# Mutating a minibinder against an acyl-CoA thioesterase

The binder covers a patch of strands and neighboring loops on an acyl-CoA thioesterase from an Actinomycetes bacterium. Leucine and valine side chains give this surface a nonpolar portion, and arginines and aspartates supply charges of both signs.

Target sequence: MAFRQLHRVRYVECDMQGVMHNSQYLAVIDDAVDVWTHPVLEQCIASGWDFMVKRADIVWHGPARHADVLQLELDVRRWGTSSFEVGVEAIVLADGLRCVSATVTYVGVDLENRRAAAVPGFVRAHLS

Starting minibinder, 64 residues: SEEERKQEIQWYENLIAFVIEILEEIAEELAATKSPAERKELLKMYDRQMKGLIRVKKKLKALQ

The two are predicted to dock like this:
């Protein structure tokens, strides 16, 4: 099941022309993943497990502007033992056009030793 | 499926509510502004949100 979120493009996210800075899309994606994973946060902490970004591949198809509403859709497209790959689609509401597509690779880590750690079953279940 | 349709209807209803809140904020700013330049920009933003709202309402109607 895809996770969906709405984002209103804020003034501080834009350049002088009112166009969303390219780097702000990663921050928006990070927030969406944070919201999506929040229900399992306590279990992750109790398990001594976390995940972090290893790689992000972003394609900018068109601009988003100040006050635009972005429709974000996230899903896990690939599972590894200690990694997972999230696909992201962002569509601008006003024109229905795709503004960003992205693939973000996450790696699970053991919080004590900071080494790669297998994705817990409860995380995989939640994100599937 | 019927469950997927209900979820999609709820998504668009949430989206409509989200946009209406933005429109209300823009309307408040329009009422408060004395700057012609700011007013012009706010009207452009309002128009763009209205286009989005029309798009969502058409999609919602098609599901009902």

All structures and binding effects described here are computed, and none has been measured.

The binder's first helix lies along the target's strands, meeting R4, L6, R8, V69 and Q71. Its second helix reaches the target around H66 to D68 and L93 to G96. Each candidate below carries one or two mutations in the binder and is compared with the template, the best design so far.

## F18Y and V56F

Binder F18, on the first helix, rests against target L6, R8 and V69, while V56, on the second, touches target L93. The candidate ranks far lower and is set aside. It yields no reliable bound structure, so contacts cannot explain the result. Both mutations add bulk, and either could be responsible.

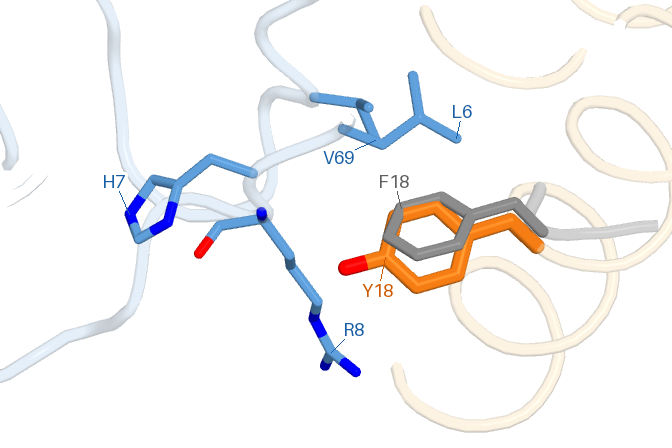
F18Y is shown with target L6, H7, R8 and V69, the old side chain in gray, the new one in orange and the target residues in blue. In every panel, a dashed line is a polar contact in that particular model; only those that persist from model to model count as bonds in the text.

## N14Y

N14, on the binder's first helix, only grazes target L6. Tyrosine here is expected to help. Its ring settles against that leucine, probably covering nonpolar surface that the short, polar asparagine leaves open. This candidate becomes the template.

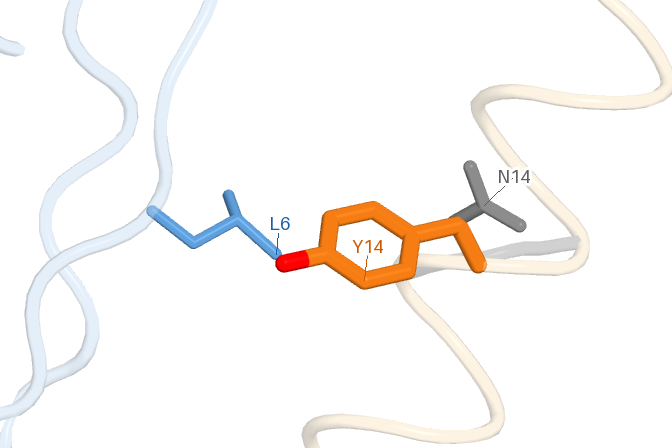
N14Y is shown beside target L6.

## F18Q and R55S

Binder F18 contacts target L6, R8 and V69. On the second helix, R55 hydrogen-bonds to the backbone of target L93 and leans on target D95. The pair is computed to be strongly unfavorable and is dropped.

Q18 reaches only target L6, S55 makes no lasting contact, and binder L15 loses target L93. Both helices seem to give up part of their hold, though the cost cannot be divided between the mutations.

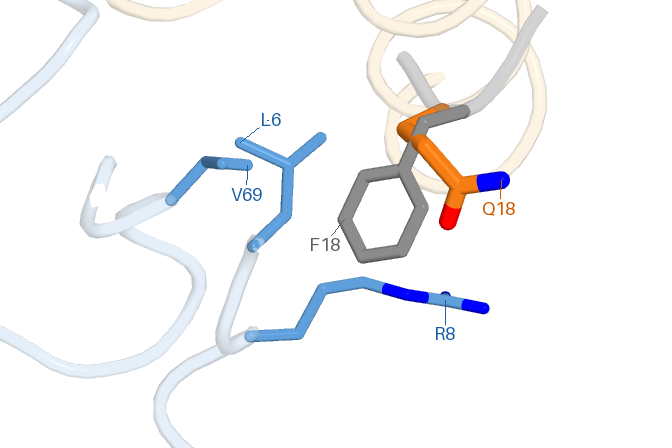
F18Q is shown with target L6, R8 and V69.

## M45Q

M45, on the binder's second helix, lies against target H66 and A67. The ranking hardly moves, and the template keeps methionine. Glutamine still touches target A67 and forms a hydrogen bond to H66. A polar group must give up water to make such a bond, which may cancel the benefit.

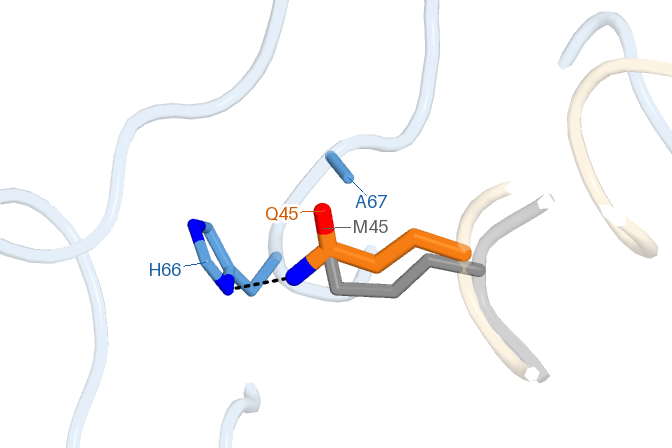
M45Q is shown with target H66 and A67.

## K59F

K59, late in the binder's second helix, has no persistent contact with the target. The mutation is computed to be about neutral and is not kept. Phenylalanine finds no partner either, presumably because the position lies too far from the target.

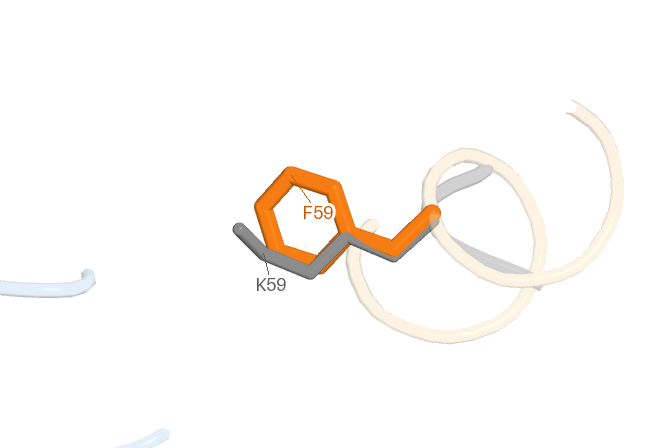
K59F is shown with no target residue near enough to draw.

## F18A and Q49D

Binder F18 sits against target L6, R8 and V69, and Q49, on the second helix, hydrogen-bonds to the backbone of target A67. These mutations are expected to hurt badly, so the template stands.

No dependable complex emerges to show why. Alanine removes the ring, and aspartate brings a negative charge near target D68 while being unable to donate a hydrogen bond. Either change is a plausible cause.

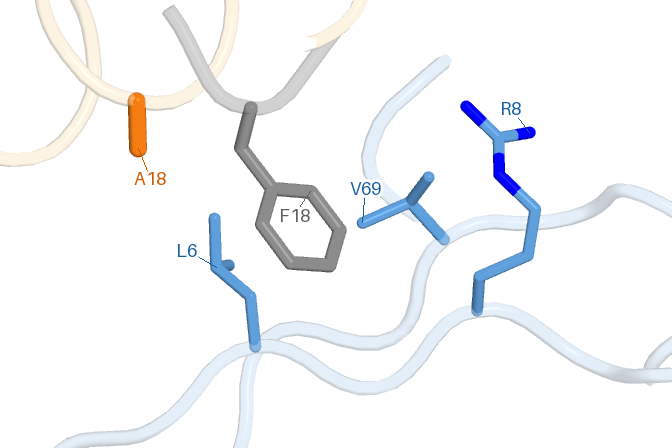
F18A is shown with target L6, R8 and V69.

## F18I and R48W

Binder F18 spans target L6, R8 and V69. R48, on the second helix, forms salt bridges with target D68 and D95 and touches A94, though it also lies near the target's positive R65. This candidate ranks lower and is discarded.

I18 retains only target L6. W48 hydrogen-bonds to target D68 and rests on A94 and D95, while binder V19 and R55 pick up target L93 and G96, respectively. The additions apparently fail to make up for the missing phenyl ring, the missing salt bridges, or both.

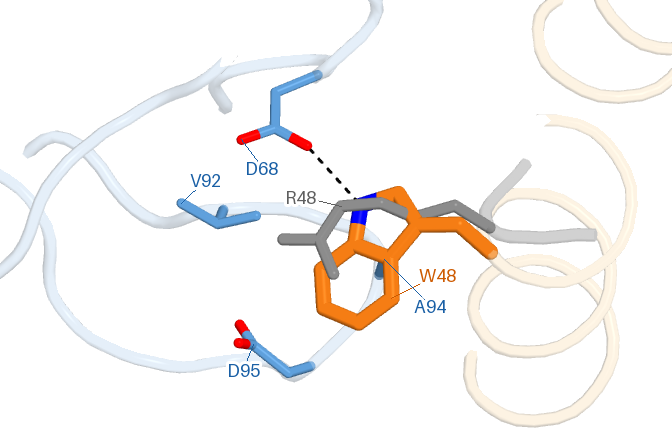
R48W is shown with target D68, V92, A94 and D95.

## W11N and R48E

W11, on the binder's first helix, covers target R4, Q5 and L6, and binder R48 pairs with target D68 and D95. The candidate ranks far below the template and goes no further.

Its placement on the target is too uncertain for contacts to be read. Glutamate would probably repel the aspartates, and asparagine offers much less surface than tryptophan, but neither effect is isolated.

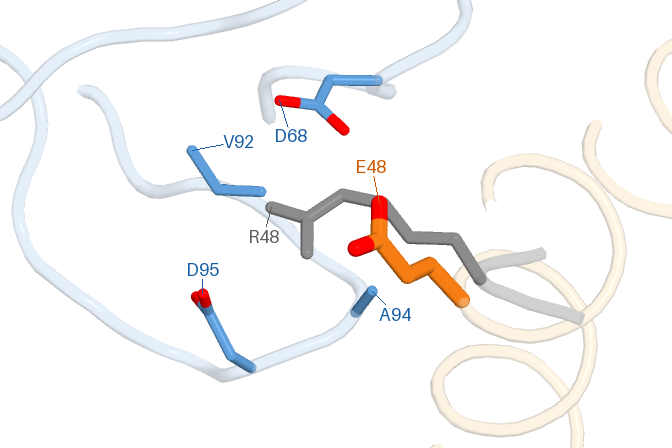
R48E is shown with target D68, V92, A94 and D95.

## E8M

E8, early in the binder's first helix, makes a salt bridge with target R4. Methionine is computed to be unfavorable and is not adopted. It still touches that arginine but cannot pair with its charge, and binder F18 loses contact with target R8. The likely lesson is that position 8 needs a negative charge more than simple contact.

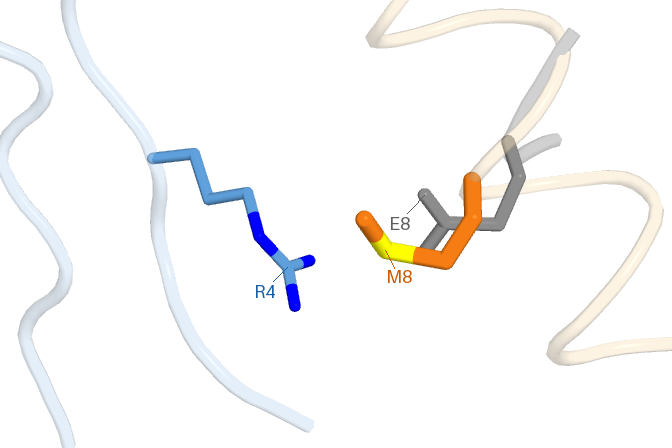
E8M is shown beside target R4.

## F18L and K51Y

Binder F18 meets target L6, R8 and V69, whereas K51, on the second helix, just brushes target A94. Together the mutations are expected to hurt, and neither is kept.

L18 holds target L6 and V69 but not R8, and Y51 has no stable partner. Binder Q49 switches its hydrogen bond from the backbone of target A67 to D68, and binder R55 loses its bond to the backbone of target L93. The cost may therefore be spread beyond the mutated sites.

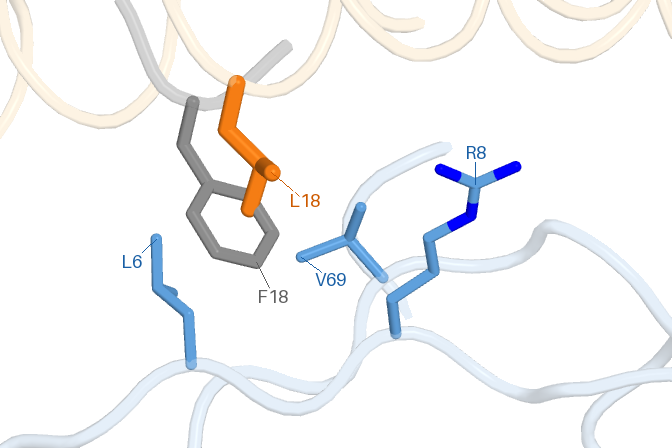
F18L is shown with target L6, R8 and V69.

## V56I

Binder V56 sits against target L93, and isoleucine enlarges it by one carbon. The candidate ranks lower, so valine stays. Despite its size, I56 only skims that leucine, while binder W11 gains contact and a hydrogen bond with target Q71. One reading is that the fit is already close and extra bulk nudges the binder into a different seating.

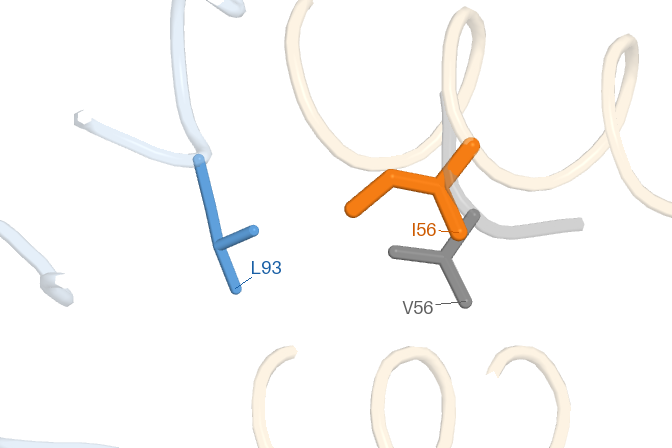
V56I is shown beside target L93.

## F18Y

This mutation adds a hydroxyl to binder F18, the ring lying on target L6, R8 and V69. It is expected to make little difference, and the template is unchanged. Y18 keeps target L6 and V69 and hydrogen-bonds to the backbone of target R8.

Preserving the aromatic ring seems sufficient. That points to V56F as the likelier problem in the earlier pairing with F18Y, although the template then lacks N14Y.

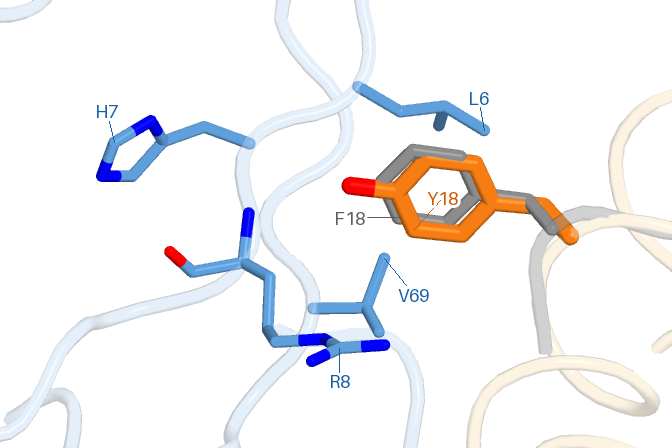
F18Y is shown with target L6, H7, R8 and V69.

## F18L and I22W

Binder F18 touches target L6, R8 and V69, and I22, a helical turn farther along, also meets target R8. The combination is computed to be highly unfavorable and is rejected.

W22 reaches target R8 and V69, but L18 scarcely meets target L6. Binder Y14 and L15 also lose target L6 and L93, respectively. Shrinking one side chain while enlarging its neighbor may tilt the helix off the nonpolar patch.

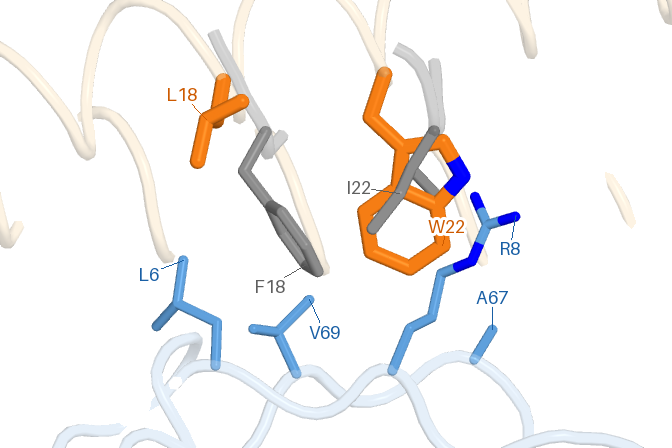
I22W and F18L are shown with target L6, R8, A67 and V69.

## Y14R and I22Y

Binder Y14 rests on target L6, and binder I22 on target R8. This candidate ranks about level with the template, which stays in place.

R14 hydrogen-bonds to the backbone of target R4. Y22 contacts target R8 and V69 and bonds to the backbone of A67, while binder V56 loses target L93. Gains and losses may offset each other, so neither mutation is necessarily neutral alone.

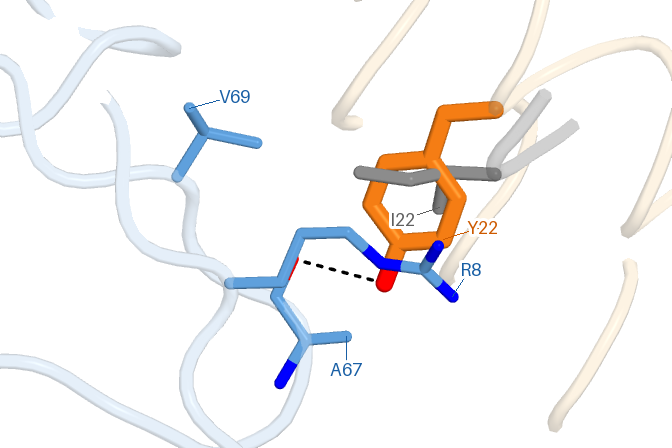
I22Y is shown with target R8, A67 and V69.

## M45L

Binder M45 contacts target H66 and A67. Leucine leaves the ranking essentially unchanged and is not carried forward. It touches only target A67, suggesting that methionine's contact with the histidine contributes little.

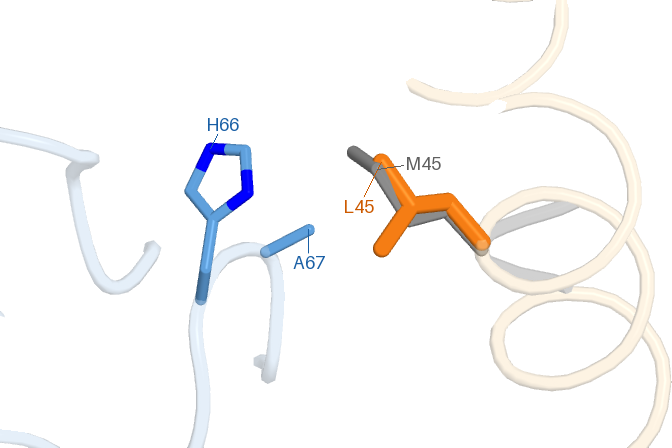
M45L is shown with target H66 and A67.

## E8D and Q49N

Binder E8 pairs with target R4, and binder Q49 bonds to the backbone of target A67. Each mutation shortens a side chain by one carbon while preserving its functional group. The pair is computed to be favorable, and both join N14Y in the template.

D8 and N49 maintain those interactions, and binder R55 gains a hydrogen bond to the backbone of target A94 and contact with G96. Shorter side chains may lose less freedom on binding or let the helices sit closer. Neither mutation can be credited individually.

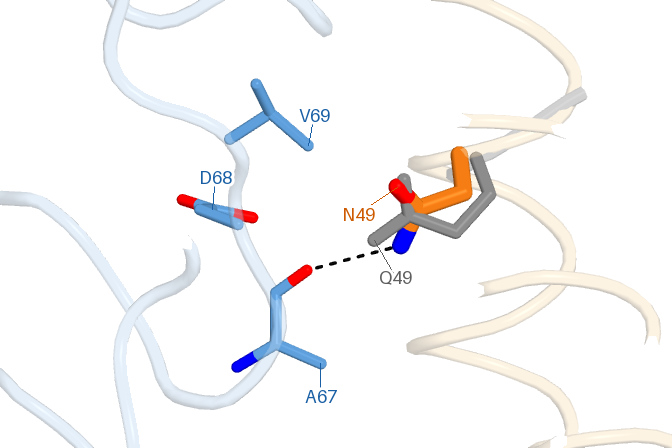
Q49N is shown with target A67, D68 and V69.

## W11Y and M45Q

Binder W11 lies across target R4, Q5 and L6, and binder M45 against target H66 and A67. The candidate ranks higher and becomes the template.

Y11 stays on target R4 and L6 and hydrogen-bonds to Q71. Q45 bonds to target H66 and touches A67, while binder R55 gives up its bond to target A94. Because M45Q alone is about neutral on an earlier template, W11Y is the likelier contributor, perhaps by combining ring contact with a well-placed hydroxyl. A joint effect remains possible.

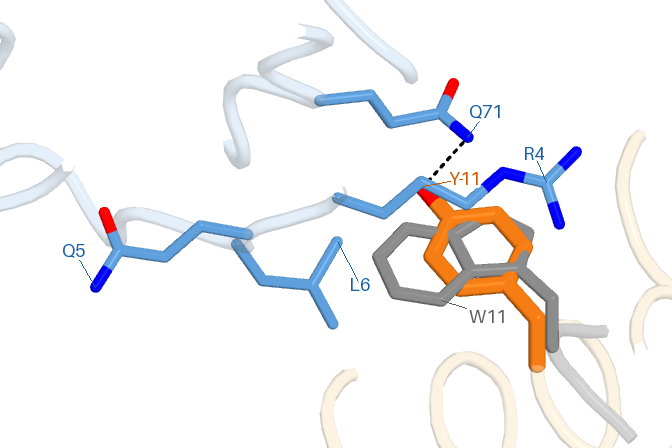
W11Y is shown with target R4, Q5, L6 and Q71.

## R55M and V56I

Binder R55 now hydrogen-bonds to the backbone of target L93 and D95 and lies along D95 and G96. Its neighbor V56 touches target L93. These mutations are expected to hurt greatly and are left out.

The candidate has no trustworthy bound arrangement to inspect. Methionine cannot donate arginine's hydrogen bonds, and V56I alone ranks lower on an earlier template, so both may contribute.

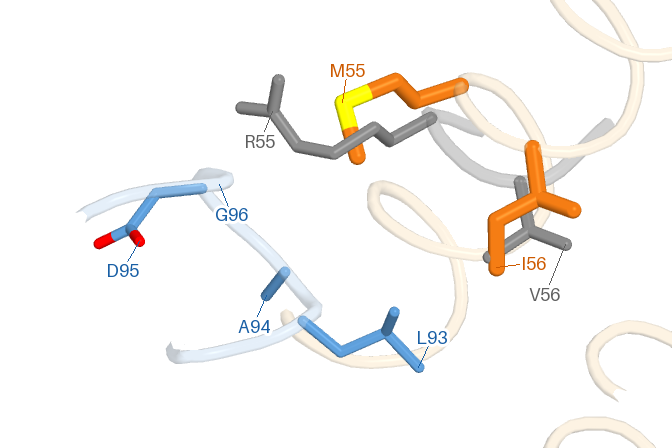
R55M and V56I are shown with target L93, A94, D95 and G96.

## The design with E8D, W11Y, N14Y, M45Q and Q49N

Best design overall: SEEERKQDIQYYEYLIAFVIEILEEIAEELAATKSPAERKELLKQYDRNMKGLIRVKKKLKALQ

This design ranks far higher than the starting one, and its interface is predicted with confidence.

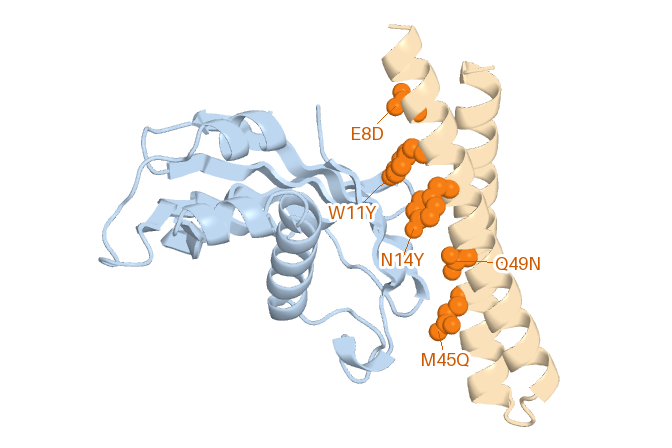
The final complex is shown with the target in pale blue, the binder in pale orange and the side chains that differ from the start as orange spheres.

## What this target wants from a binder

On the binder's first helix, the predictions favor aromatic side chains around target L6: tyrosine at 11, which also bonds to target Q71, tyrosine at 14, and phenylalanine or tyrosine at 18. They also favor an acid at 8, facing target R4. Binder L15, I22 and E25 extend the modelled interface to target L93 and R8, though none is tested alone.

On the second helix, the favored design has arginine at 48 for target D68 and D95, a short amide at 49 for the backbone of target A67, arginine at 55 for the backbone of the target's L93 to D95 loop, and a compact valine at 56. Position 45 accepts methionine, leucine or glutamine.

The predictions argue against removing the charge at 8 or enlarging 56, and a ring at 59 offers no gain. Every candidate that loses the ring at 11 or 18, or the arginine at 48 or 55, also ranks lower, though each carries a second mutation that may share the blame.